# Mutating a Nanobody Against a DUF3024 Protein

The target is a DUF3024 domain-containing protein from Saprospirales.

Target sequence: MKSKDIQKGTTPEQAHELLYKYHEFIRPPEEIRNKLDIGYSFDGRYIEFFEIRPDWTDKTIIRHHPYAKIRYVKAHGVWRLFWRRASGKWETYKPFPESSDLGDLLEVIDEDSYGCFKG

Starting nanobody, numbered sequentially along the chain: QVQLQESGGGLVQPGGSLRLSCAASGRLGGPNWMSWFRQAPGKEREFVAVALWSGDNTFYADSVQGRFTVSRDDAKNTVYLQMNSLKPEDTAVYYCAIEVRLPGYSKSYYWGQGTQVTVSA

Folding the sequences together gives this model.
């Protein structure tokens, strides 16, 4: 039995701590965060990951560049993974579209086998 | 298990160039970032440059931007630091460091023993 009594995958409540640890794991070295950082948001249903960079023409403007979105579907107890097309539209990540275990989707994002998330 | 070996340090005149190399022995076990740091006598170790896991994403300390270039050869597990227009202020022991991403959100850190760079007339 797992230490957190997880019976059927990752719940939104459990996702908060997982995302905190994951974010600490993926952030670039502190020394370059003024030039590139990674952020995320989570509202209980939607997780969005984004790169944080100064605008290349006006360094006083900080840009967020979303690259992955994950939605919790409560009715089915699953998380669904989306990637951002060049048009700016979100599309289901067909190679691995969902999992009840949020960690599976975070691993898929990190592997980025088809260059869909961080090119 | 993994050992880092720096080479390429030495004595050079101001305005000169040096190329440092750092080769990792063994398998790194995952995606990794390869960095250079330096420590001058009586000063704290400071960041110089990093090559993120793709060689196209490089970042530099302001003091070396435009003069130093970091690159990597993934087939050889080697990171390089091309140092041009060297100044006496660049005199330091240069260390390579590799941060490896491992399963379970863990990381391994490897540091070399350092190579001396001296810029003196």
């Amino acid at each position: 039995m797992k230490s957190k009594d997880i019976q059927k995958g990752t719940t939104p409540e459990q996702a908060h701590e997982l995302l905190y640890k994951y974010h600490e794991f993926i952030r670039p070295p502190e020394e370059i965060r003024n030039k590139l950082d990674i952020g995320y948001s989570f509202d209980g249903r939607y997780i969005e990951f984004f790169e944080i960079r100064p605008d290349w023409t006006d360094k006083t403007i900080i840009r967020h560049h979303p690259y992955a979105k994950i939605r919790y579907v409560k009715a089915h107890g699953v998380w669904r993974l989306f990637w951002r097309r060049a048009s700016g539209k979100w599309e289901t990540y067909k190679p691995f579209p969902e999992s009840s275990d949020l960690g599976d989707l975070l691993e898929v994002i990190d592997e980025d086998s088809y260059g869909c998330f961080k090119g | 298990q993994v050992q880092l070996q720096e080479s390429g340090g030495g004595l050079v005149q101001p305005g000169g160039s040096l190329r440092l190399s750092c080769a990792a022995s063994g398998r790194l076990g995952g995606p990794n970032w390869m960095s250079w740091f330096r420590q001058a006598p009586g000063k704290e170790r400071e960041f110089v440059a990093v090559a993120l896991w793709s060689g196209d994403n490089t970042f530099y300390a302001d003091s070396v931007q435009g003069r130093f270039t970091v690159s990597r050869d993934d087939a050889k597990n080697t990171v390089y630091l091309q140092m041009n227009s060297l100044k006496p202020e660049d005199t330091a022991v240069y260390y390579c460091a590799i941060e490896v991403r491992l399963p379970g959100y863990s990381k391994s850190y490897y540091w070399g023993q350092g190579t001396q760079v001296t810029v003196s007339a």

The structures and binding effects described here may be plausible, but all are computed rather than measured.

## Candidate 1

Problem: How does the starting binder respond to L52I in CDR2 together with Y105F in CDR3?

Solution: The pair is predicted to be deleterious, so the starting sequence remains the working design. Binder L52 rests against target I32, whereas I52 only grazes target L36. F105 keeps target Y22 and F25 but trades L18 and K21 for G103, L106 and E107. The binder also shifts, and its V50 loses target I32. Poorer packing there may explain the loss, though neither mutation can be blamed alone.

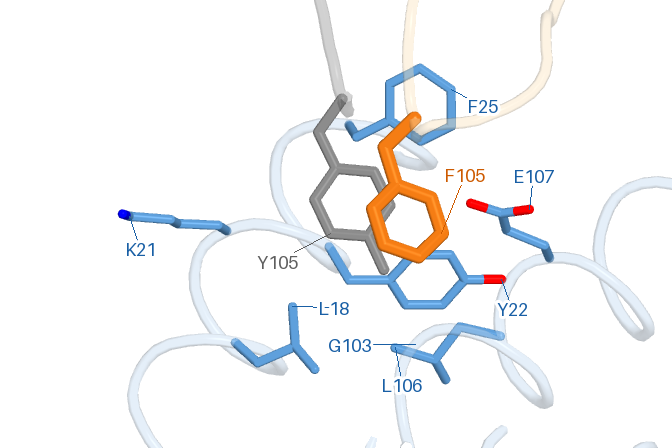
Y105F, with the old side chain in gray, the new one in orange, and target residues including L18, Y22, F25 and L106 in blue. These views use one predicted model apiece and draw its polar contacts as dashes; only those that persist from model to model count as bonds in the text.

## Candidate 2

Problem: What does the negative charge of N57E do in CDR2?

Solution: It brings a predicted gain, and N57E enters the working design. Asparagine has no stable partner on the target, while the longer glutamate forms a salt bridge with R53 on a target strand. This charge pairing probably accounts for the improvement.

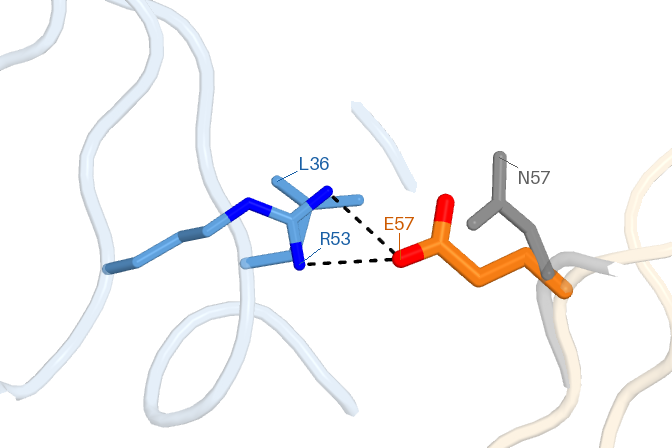
N57E beside target L36 and R53.

## Candidate 3

Problem: How does S106N, a larger polar side chain in CDR3, fare?

Solution: It is predicted to be neutral, and serine stays. Both residues merely brush target F25, so the amide appears to find no useful partner.

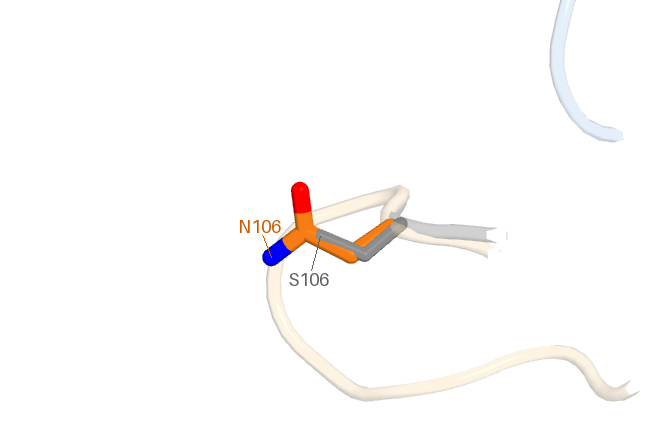
S106N, with no target residue near enough to be drawn.

## Candidate 4

Problem: What happens when R101I makes a charged CDR3 position hydrophobic?

Solution: The calculation strongly disfavors it, and it is dropped. Binder R101 lies against target F25 and hydrogen-bonds to its backbone, a bond that an isoleucine side chain cannot make. That may be the cause, but the mutant cannot be placed reliably on the target, so its contacts are unknown.

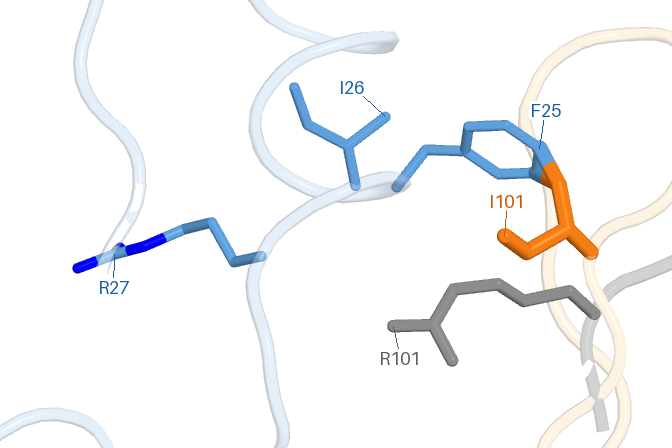
R101I with target F25, I26 and R27.

## Candidate 5

Problem: What is the effect of Y105F alone in CDR3?

Solution: The predicted effect is neutral, so tyrosine is retained. Without its hydroxyl, the ring again leaves target L18 and K21 for G103, L106 and E107, while holding Y22 and F25. The two arrangements against the helices seem comparable, which points to L52I, or the combination, as the trouble in candidate 1.

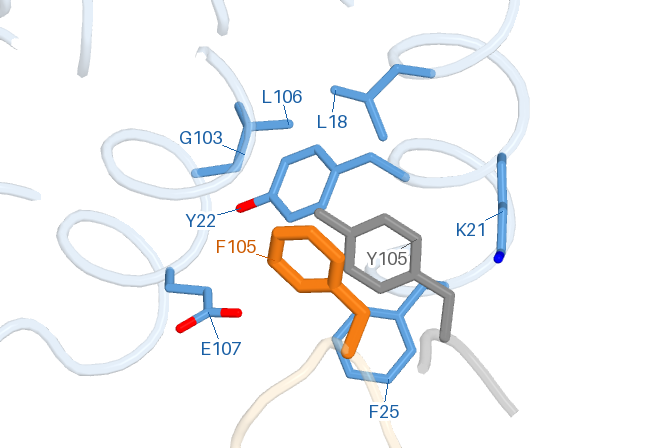
Y105F among target L18, K21, Y22, F25, G103, L106 and E107.

## Candidate 6

Problem: How does CDR3 respond to L102P?

Solution: The result is a large predicted loss, and leucine stays. Either residue only skims target F25, so the contacts do not explain it. Proline restricts the backbone and lacks an amide hydrogen, which may disturb the shape of the loop.

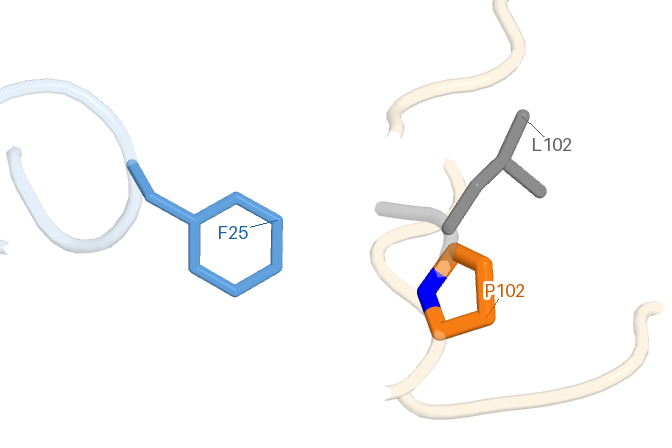
L102P next to target F25.

## Candidate 7

Problem: What comes of S106I, which puts a branched hydrophobic side chain in CDR3?

Solution: The calculation shows no real preference, and the working design is unchanged. Isoleucine makes the same glancing contact with target F25 as serine, so its extra nonpolar surface probably goes unused.

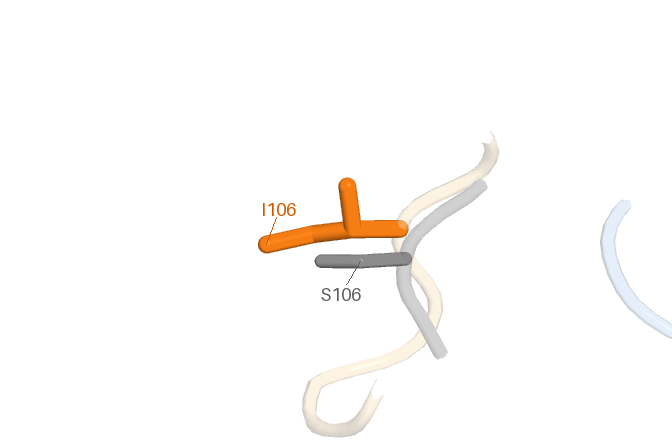
S106I, with no target residue within drawing range.

## Candidate 8

Problem: How does a positive charge, L102R, fare in CDR3?

Solution: It is predicted to be neutral and is not adopted. Arginine, like leucine, hardly reaches target F25. Tolerance of such a different side chain suggests that proline's cost here comes from the backbone.

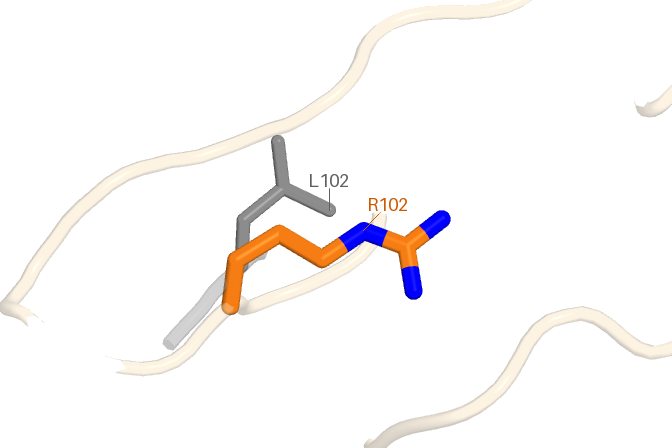
L102R, with no target residue close enough to appear.

## Candidate 9

Problem: What does N32R do in the binder's CDR1?

Solution: The predicted effect is positive, and N32R is carried forward. Neither residue holds a steady contact with the target, and binder W33 loses its packing against target R27, so direct contacts do not explain the gain. Longer-range attraction to the acidic target D110 is one possibility.

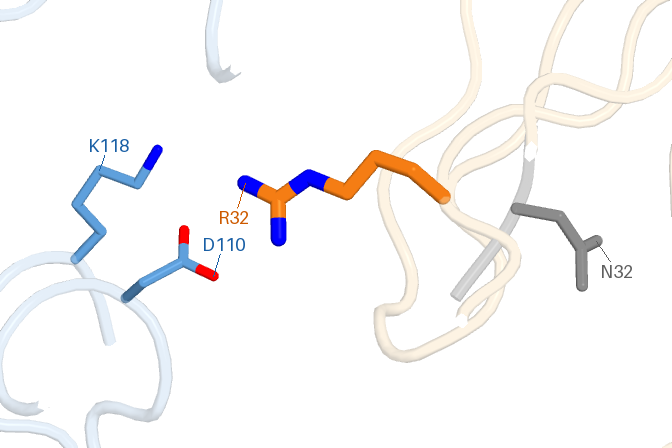
N32R with target D110 and K118.

## Candidate 10

Problem: What follows when G104D gives a CDR3 glycine an acidic side chain?

Solution: Neither gain nor loss is predicted, and glycine remains. Glycine has no persistent target contact here, and aspartate just grazes target K21. The charges are complementary, but no salt bridge forms.

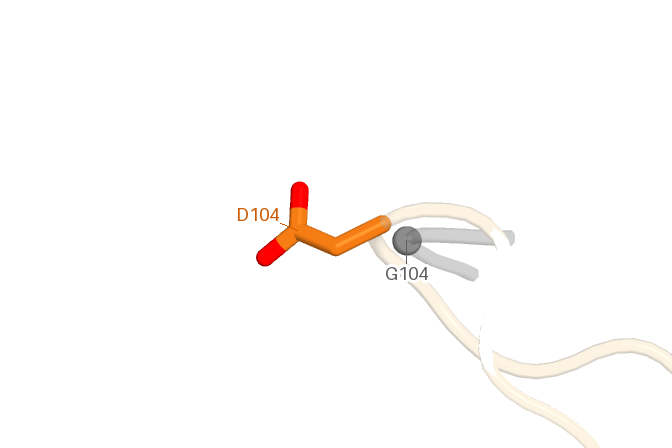
G104D, shown without any target residue.

## Candidate 11

Problem: How does the working design take R101V in CDR3?

Solution: The mutation is predicted to be deleterious and is discarded. Binder R101 now packs against target F25 and forms a salt bridge with target D110, and valine keeps only the packing. Binder R32 picks up both partners, while binder E57 comes close to the like-charged target E51. The rearrangement apparently does not make up for the missing arginine.

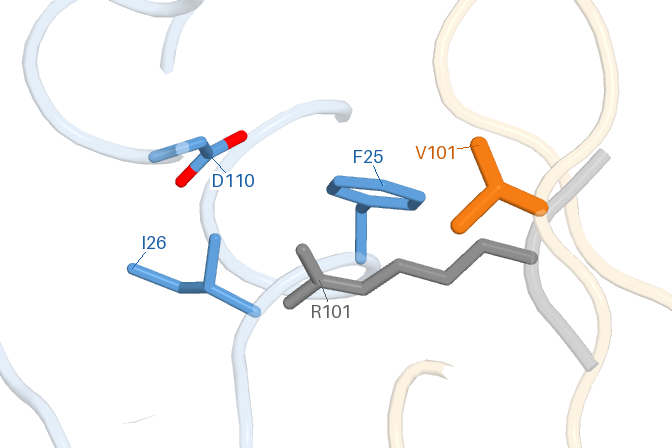
R101V with target F25, I26 and D110.

## Candidate 12

Problem: What is the outcome of S106P in CDR3?

Solution: The predicted effect is strongly negative, so serine is kept. The faint contact with target F25 disappears, and the neighboring binder Y105 loses its packing against target L18, Y22 and F25. Since asparagine and isoleucine are tolerated here, proline probably reshapes the backbone and pulls the aromatic ring away.

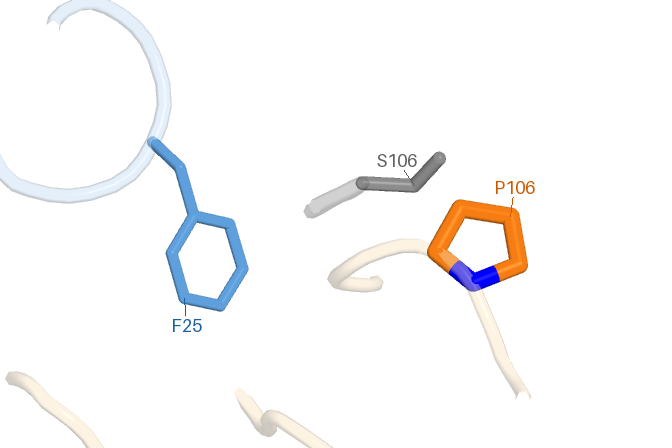
S106P with target F25.

## Candidate 13

Problem: What happens when F59M replaces a CDR2 ring with a flexible chain?

Solution: A large loss is predicted, and the working design keeps F59. Its ring sits against I32, K35 and L36 in a target loop. The methionine variant has no dependable modelled placement, so one can only infer that this patch prefers a broad, rigid ring.

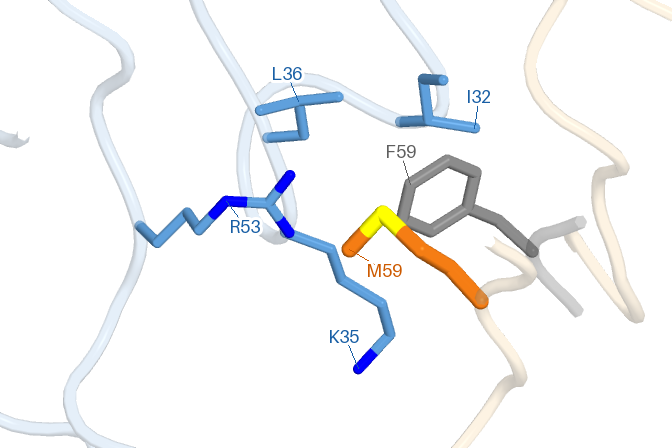
F59M with target I32, K35, L36 and R53.

## Candidate 14

Problem: How do P31I in CDR1 and Y105F in CDR3 fare together?

Solution: The pair is favored by the calculation, and both join the working design. Binder position 31 has no stable target contact before or after. F105 keeps target L18, Y22 and F25, gives up K21, and adds L106 and E107. Binder R32 now packs against target F25, and the backbone of binder G104 hydrogen-bonds to target K21. Removing proline may let the loops settle differently, but P31I is not tested alone, and Y105F is neutral alone in an earlier background, so the credit belongs to the pair.

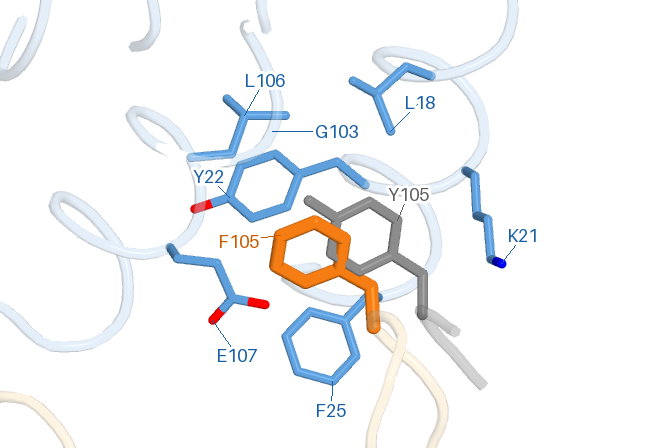
Y105F with target residues including L18, K21, Y22, F25, L106 and E107.

## Candidate 15

Problem: What does removing a CDR1 charge through R32Q do?

Solution: It is predicted to be neutral, and arginine stays. By now binder R32 hydrogen-bonds to the backbone of target F25, packs against that residue and forms a salt bridge with target D110. Glutamine retains only the hydrogen bond, suggesting that this salt bridge is dispensable.

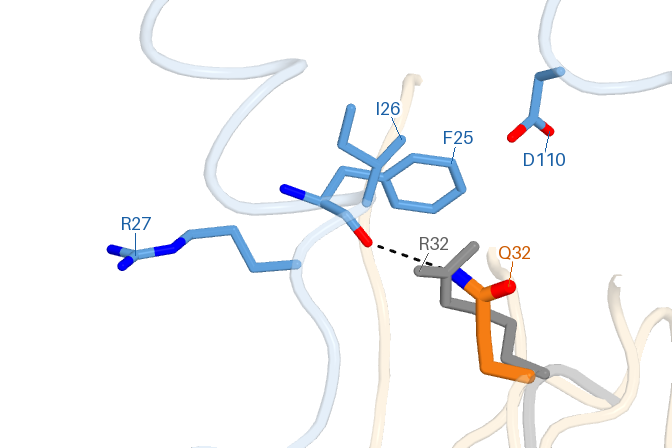
R32Q with target F25, I26, R27 and D110.

## Candidate 16

Problem: How does V50D, an acid in place of a hydrophobic CDR2 residue, turn out?

Solution: The calculation is indifferent, and valine is retained. Binder V50 touches target I32, while aspartate also reaches target P29 and E31, close to the latter's negative charge. Binder W33 gains target P28 and I32, binder K107 hydrogen-bonds to the backbone of target F25, and binder L52 loses target I32. These gains and costs may cancel.

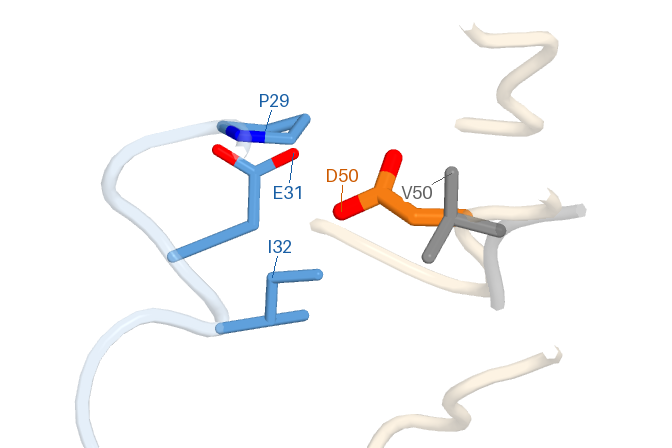
V50D beside target P29, E31 and I32.

## Candidate 17

Problem: What results when S106A removes a hydroxyl from CDR3?

Solution: The predicted effect is neutral, and the mutation is left out. Alanine brushes target F25 as serine does, so the hydroxyl seems to contribute little.

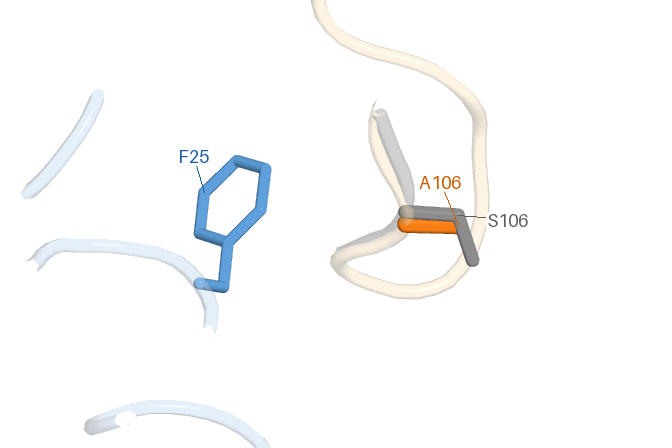
S106A near target F25.

## The resulting design and what the target wants

The best design carries P31I, N32R, N57E and Y105F. The calculation strongly favors it over the start, and its interface is modelled with confidence.

Final sequence: QVQLQESGGGLVQPGGSLRLSCAASGRLGGIRWMSWFRQAPGKEREFVAVALWSGDETFYADSVQGRFTVSRDDAKNTVYLQMNSLKPEDTAVYYCAIEVRLPGFSKSYYWGQGTQVTVSA

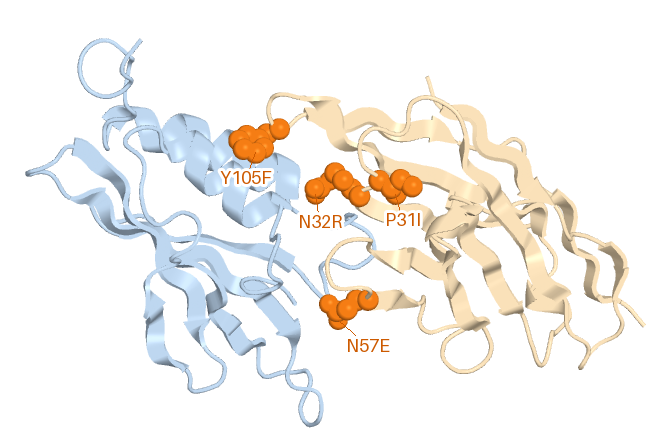
The whole final complex, with the target in pale blue, the binder in pale orange and the mutated side chains as orange spheres.

Against the target's helices, the predictions favor an aromatic ring at binder position 105, lying on target L18, Y22 and F25. They also favor arginine at binder 101, which combines packing on target F25 with a salt bridge to D110. At binder 32, either arginine or glutamine can hydrogen-bond to the backbone of target F25.

Along the target loop bearing I32, K35 and L36, the predictions favor phenylalanine at binder 59, with binder F47, V50 and L52 also gathered around target I32. Binder D62 and the backbone of Y60 engage target K35, though neither is tested by mutation. Glutamate at binder 57 supplies a favored partner for target R53.

Binder positions 102 and 106 accept varied side chains without predicted gain, but proline is strongly disfavored at both. The predictions also argue against branched hydrophobic residues at 101 and methionine at 59, and, less certainly, isoleucine at 52.